A tyrosine on one of the target's helices is the landmark of this site, and the starting nanobody gathers its CDR loops around it. The target is a DUF4364 domain-containing protein from unclassified Eubacteriales. Every structure and binding outcome here is computed, not measured.

Target sequence: MINDLTINKLIILYILTKTNAPMDNSDLVDFMLQNDYSDYFNIQKYLGDLLNSKFIHKINQKRKSYYMITPEGANALEYFTNRIPKDYIDVMNTFCAKFINDYEEVILYNSNIYEYASEKYQLNCSITQNNTEVLNIKFSDLSKEKAENMCECWKNNATLIHEYLKEKLEY

Starting nanobody: QVQLVESGGGLVQPGGRLRLSCAASGFTFSDFGMQWYRQSPGTERELVAAINIGGRPLDYGDSVKGRFTISRDNAKTTVYLEMNSLKPEDTATYYCSAFDLSNRYWGRGTQVTVSS

Numbering runs sequentially along each chain, with no antibody scheme, which makes that tyrosine Y79. Each round mutates the incumbent, meaning the best design so far.

## Round 1: I53S/L58T/S102V

In CDR2, binder I53 makes a backbone hydrogen bond with target Y79 and rests against F80, N82 and R83, while binder L58 covers target E78 and Y79. In CDR3, S102 hydrogen-bonds to target K9. The I53S/L58T/S102V variant's predicted affinity, compared with the incumbent's, is far lower.

No reliable binding pose emerges. Two hydrophobic side chains become small and polar, and valine lacks serine's hydroxyl, so any of the three could contribute.

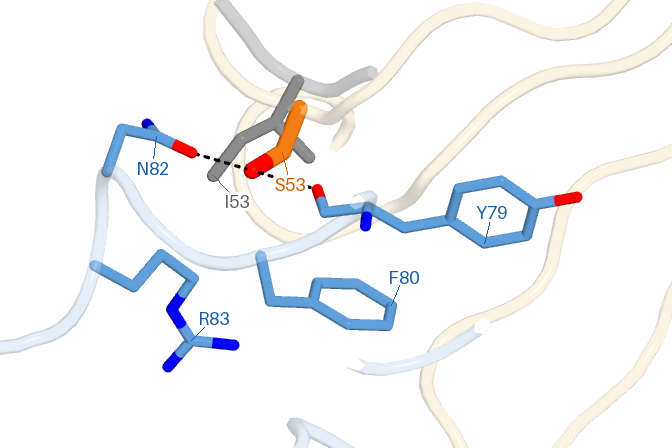
I53S beside target Y79, F80, N82 and R83, with the old side chain gray, the new one orange and target residues blue. Only one of the repeated predictions is pictured each time, with dashes for its possible hydrogen bonds; a bond that most other predictions lack is treated as absent in the text.

## Round 2: Q35E/L58F/D100E

The next change involves binder Q35, which lies against target Y79 and hydrogen-bonds to it; binder L58, over target E78 and Y79; and binder D100, which grazes target F80. The predicted outcome for binding is a decline.

Each new residue keeps its predecessor's contacts, but binder S102 loses its hydrogen bond to target K9. That loss may matter, as may placing a charge against the tyrosine ring, though neither is isolated.

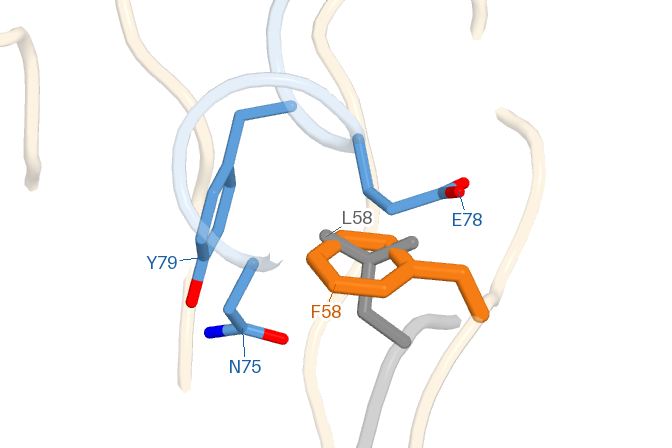
L58F with target N75, E78 and Y79.

## Round 3: G33A/F99Y/S102A

Binder G33 just brushes target Y79 and F80, binder F99 sits among target F55, A76, Y79 and F80, and binder S102 bonds to target K9. Introduce G33A/F99Y/S102A and what you get is a large decline in predicted binding.

A33 now presses on target Y79 and F80, whereas Y99 keeps only F55 and F80. A102 has no lasting contact, and binder N52 gains a hydrogen bond to the target's E78 backbone. Possibly the added methyl and hydroxyl crowd a snug aromatic patch, with the lost K9 bond adding to the cost.

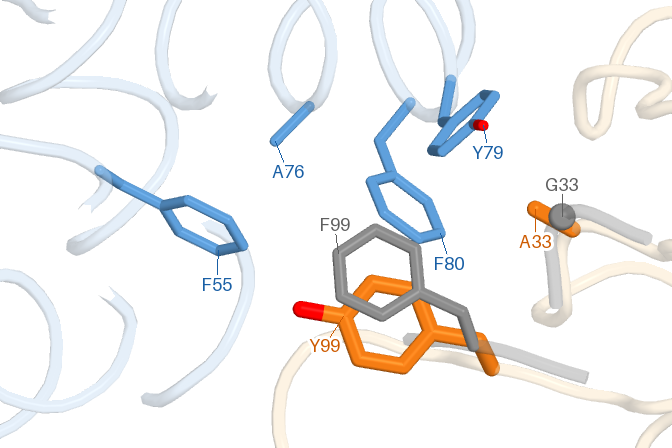
F99Y and G33A with target F55, A76, Y79 and F80.

## Round 4: S30D/G33L/D100L

Binder S30 has no consistent partner, while binder G33 and D100 skim target F80, with G33 also near Y79. Seemingly, the S30D/G33L/D100L variant's modelled affinity is far below the incumbent's.

The variant cannot be placed on the target with confidence. Both rounds that enlarge G33 fare badly, which suggests little room there, but each includes other mutations.

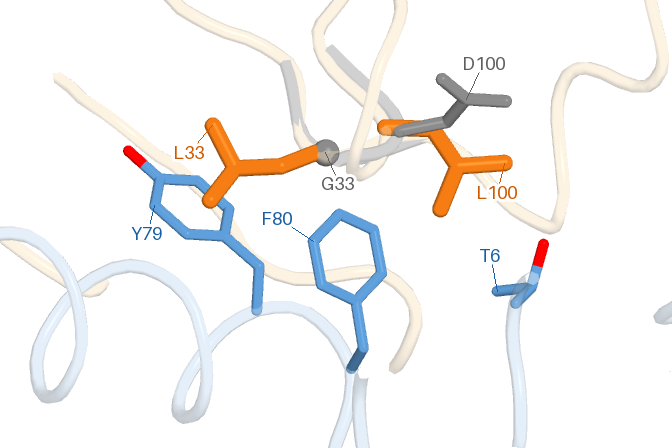
D100L and G33L laid onto the earlier design's pose, with target T6, Y79 and F80.

## Round 5: F32Y

A single change is made to CDR1: F32Y, on a ring that only grazes target F80. The computed outcome for binding is essentially no change.

Y32 makes the same glancing contact, so the hydroxyl probably finds nothing useful to do. The incumbent keeps F32.

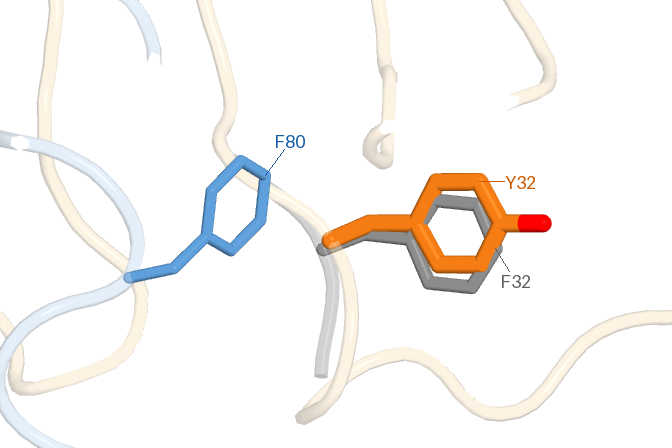
F32Y next to target F80.

## Round 6: F32Y/G54L/D100S

Binder F32 and D100 lie at the fringe of target F80, and binder G54 at the fringe of target N82. Introduce F32Y/G54L/D100S and you get a decline in predicted binding.

L54 now leans on target N82, while Y32 and S100 stay marginal. Since F32Y alone is neutral, suspicion falls on the other two, perhaps through altered loop shape. The contacts themselves do not explain the drop.

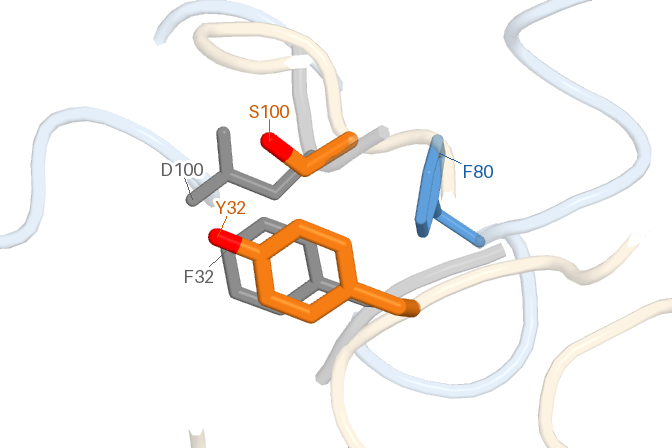
D100S and F32Y around target F80.

## Round 7: S30A

This removes the hydroxyl from binder S30, which has no steady hold on the target. The variant's predicted affinity, compared with the incumbent's, is about the same.

A30 is equally unengaged, as you might expect of a short side chain at the edge of the site. The mutation is not kept.

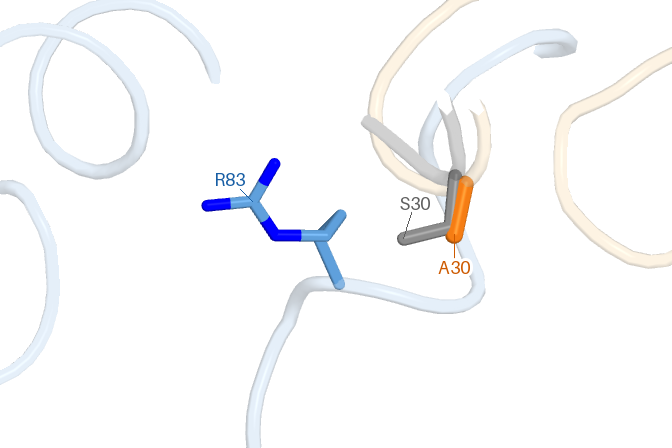
S30A with target R83.

## Round 8: F99Y/L101Y/S102A

This change is all in CDR3. Binder F99 contacts target F55, A76, Y79 and F80; binder L101 nestles among target K9, L10, L13, F55 and F80; and binder S102 bonds to that same K9. The modelled outcome for binding is a decline.

The nanobody adopts a different pose. Y99 meets target D30 and Q34, Y101 meets target F31, Q34 and F95, and both form hydrogen bonds with Q34. A102 touches target K98. A plausible reading is that the bulkier loop no longer fits the original patch.

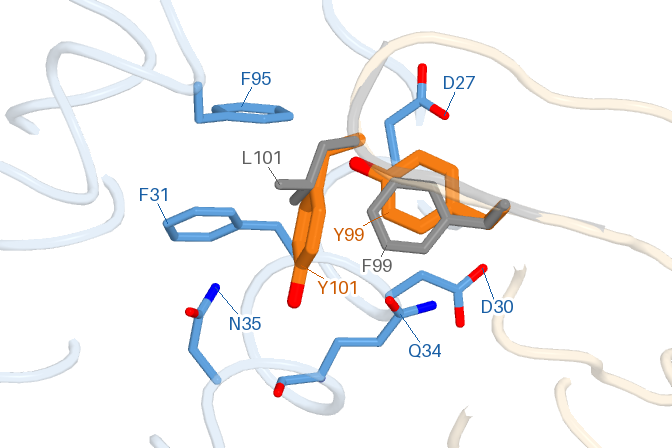
L101Y and F99Y, with the old binder laid onto the new pose, near target D27, D30, F31, Q34, N35 and F95.

## Round 9: L58A

Binder L58 lies across target E78 and Y79. Trim it to alanine and what you get is a steep fall in predicted binding.

No dependable pose remains. Here one mutation is responsible, and the likely reason is that alanine is too short to cover this side of Y79. The same loss of reach could account for part of round 1.

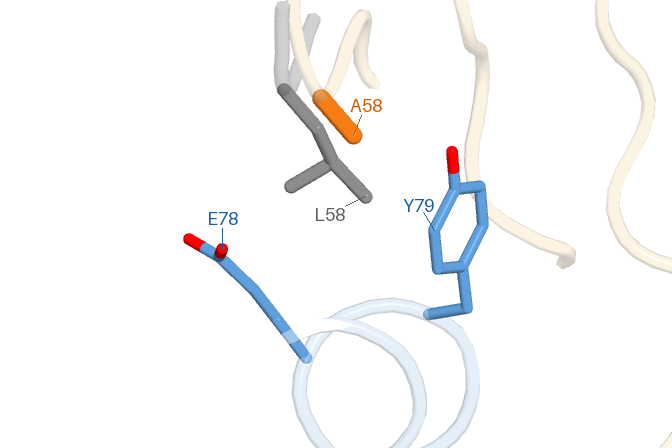
L58A with target E78 and Y79.

## Round 10: I53E/F99W/L101W

Binder I53 lies along target Y79, F80, N82 and R83, while binder F99 and L101 share the hydrophobic patch around target F55 and F80. The I53E/F99W/L101W variant's computed affinity is far lower than the incumbent's.

Its placement is too uncertain to read contacts from. Two tryptophans may overfill the patch, and glutamate, even near target R83, may be a poor substitute for isoleucine against F80.

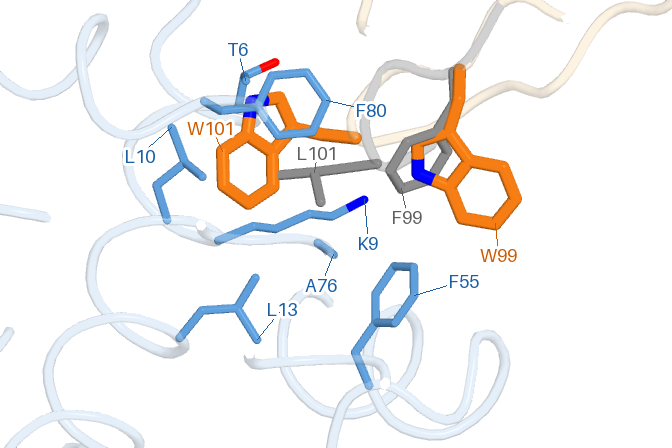
L101W and F99W laid onto the earlier design's pose, with target T6, K9, L10, L13, F55, A76 and F80.

## Round 11: D31W/I53L/L101W

The binder changes at D31, which forms a salt bridge with target R83; at I53, which also touches R83 and its neighbours; and at L101, tucked between target L10, L13, F55 and F80. The predicted outcome is a large decline in binding.

Again there is no trustworthy pose. Losing the salt bridge and forcing tryptophan into a leucine's space are both reasonable suspects, and I53L cannot be judged in their company.

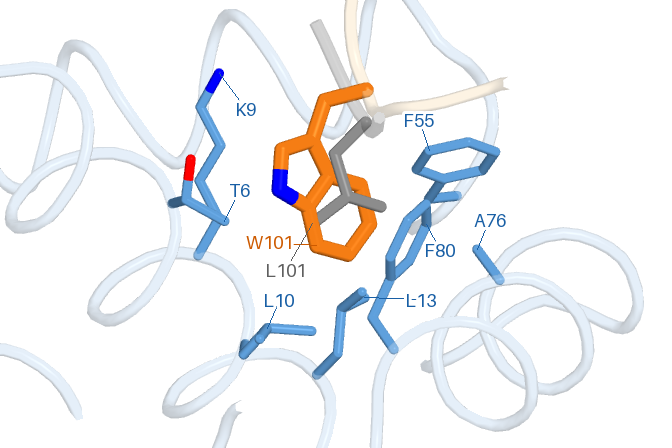
L101W with target T6, K9, L10, L13, F55, A76 and F80.

## Round 12: D31E/N52R/F99G

Binder D31 pairs with target R83, binder N52 flanks target Y79, and binder F99 spans target F55, A76, Y79 and F80. Introduce D31E/N52R/F99G and you get much weaker predicted binding.

The complex has no well-defined arrangement. Glycine probably leaves a cavity and loosens CDR3, arginine may be too long beside Y79, and glutamate keeps the charge but shifts its reach.

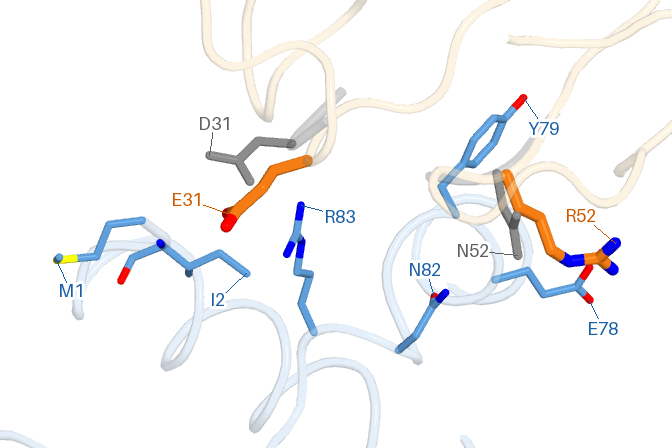
D31E and N52R laid onto the earlier design's pose, with target M1, I2, E78, Y79, N82 and R83.

## Round 13: F99M

Methionine replaces the binder ring that sits against target F55, A76, Y79 and F80. Seemingly, the F99M variant's predicted affinity is higher than the incumbent's, and it becomes the new incumbent.

M99 touches only target A76 and Y79, so broader contact at this position is not the explanation. My inference is that a slim, flexible hydrophobe fits with less strain than a ring while still filling space that glycine would leave empty.

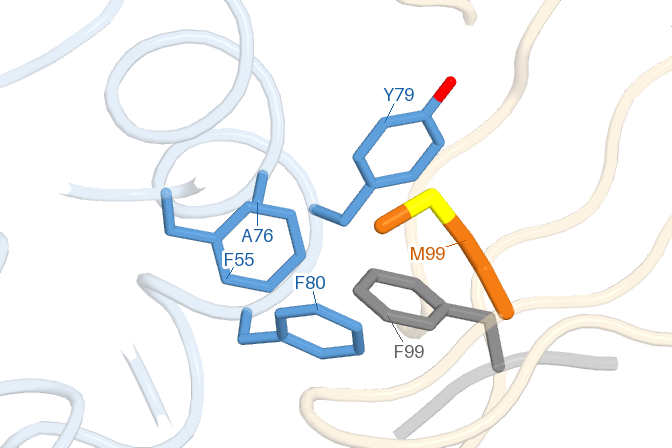
F99M with target F55, A76, Y79 and F80.

## Round 14: S30R/A50S/Y105F

A triple change is made on top of F99M. In this incumbent, the backbone of binder S30 hydrogen-bonds to target R83, binder A50 sits against target Y79, and binder Y105 just reaches target M1. The predicted outcome for binding is an improvement, and all three mutations are carried forward.

S50 stays against Y79. F105 settles on target I2, joined by binder F27, while binder T28 gains hydrogen bonds to the I2 backbone. This hold on the target's N-terminus is a plausible source of the gain, although no single mutation can take credit. R30 lands near the like-charged target R83, so it may be merely tolerated.

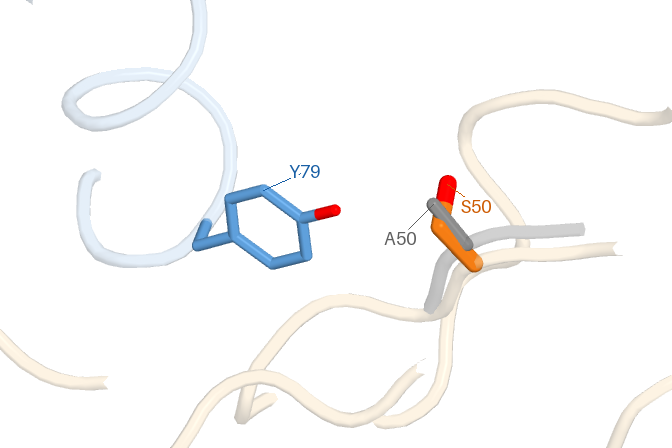
A50S beside target Y79.

## Round 15: L101I

Binder L101 is now surrounded by target D4, L5, K9, L10, F55 and F80, and its backbone hydrogen-bonds to target D4 and S53. Introduce L101I and what you get is a large decline in computed binding.

No convincing pose is found, and leucine stays. The two residues are the same size, so shape is the likely issue: isoleucine branches next to the backbone, which could disturb both the fit and those hydrogen bonds.

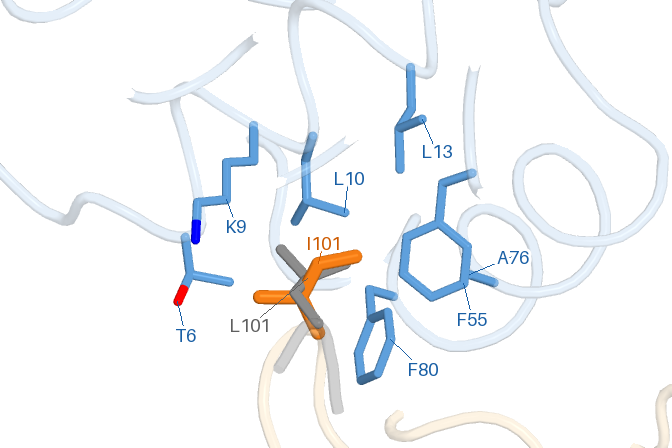
L101I with target T6, K9, L10, L13, F55, A76 and F80.

## Round 16: D100R

Binder D100 now contacts target N3, D4 and F80 and hydrogen-bonds to the D4 backbone. The D100R variant's predicted affinity, compared with the incumbent's, is far lower.

The binding pose becomes uncertain, and the mutation is dropped. Aspartate is a short hydrogen-bond acceptor, whereas arginine is a long donor, so it probably cannot hold the target's backbone in the same way.

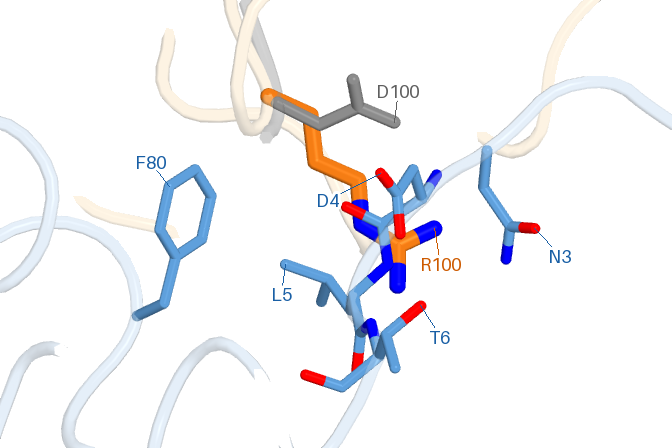
D100R laid onto the earlier design's pose, with target N3, D4, L5, T6 and F80.

## What the target wants

The best design overall is the round 14 incumbent, S30R/A50S/F99M/Y105F. It is predicted to bind far better than the starting nanobody, and its interface is modelled with confidence.

Final nanobody: QVQLVESGGGLVQPGGRLRLSCAASGFTFRDFGMQWYRQSPGTERELVASINIGGRPLDYGDSVKGRFTISRDNAKTTVYLEMNSLKPEDTATYYCSAMDLSNRFWGRGTQVTVSS

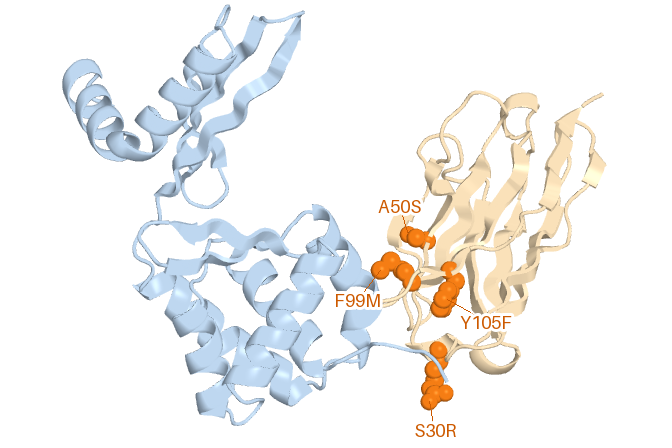
The whole final complex, with the target pale blue, the binder pale orange and the side chains changed by S30R/A50S/F99M/Y105F as orange spheres.

The predictions favor enclosing target Y79 with binder Q35, a small residue at 50, N52, I53, L58 and M99. Single mutations give the clearest guidance: a leucine's reach at 58, and flexible methionine over phenylalanine at 99. In the rest of CDR3, they favor leucine specifically at 101, against target L10, F55 and F80, and aspartate over arginine at 100. The best model also holds target I2 with binder F27, T28 and F105, and keeps the salt bridge from binder D31 to target R83, though those contacts are not tested separately.

The predictions argue against shortening binder L58, branching near the backbone at 101, or putting a long positive side chain at 100. Less certainly, because the evidence comes from combined mutations, they also disfavor enlarging binder G33, removing the hydroxyl of binder S102, and placing tyrosine or tryptophan at 99 or 101.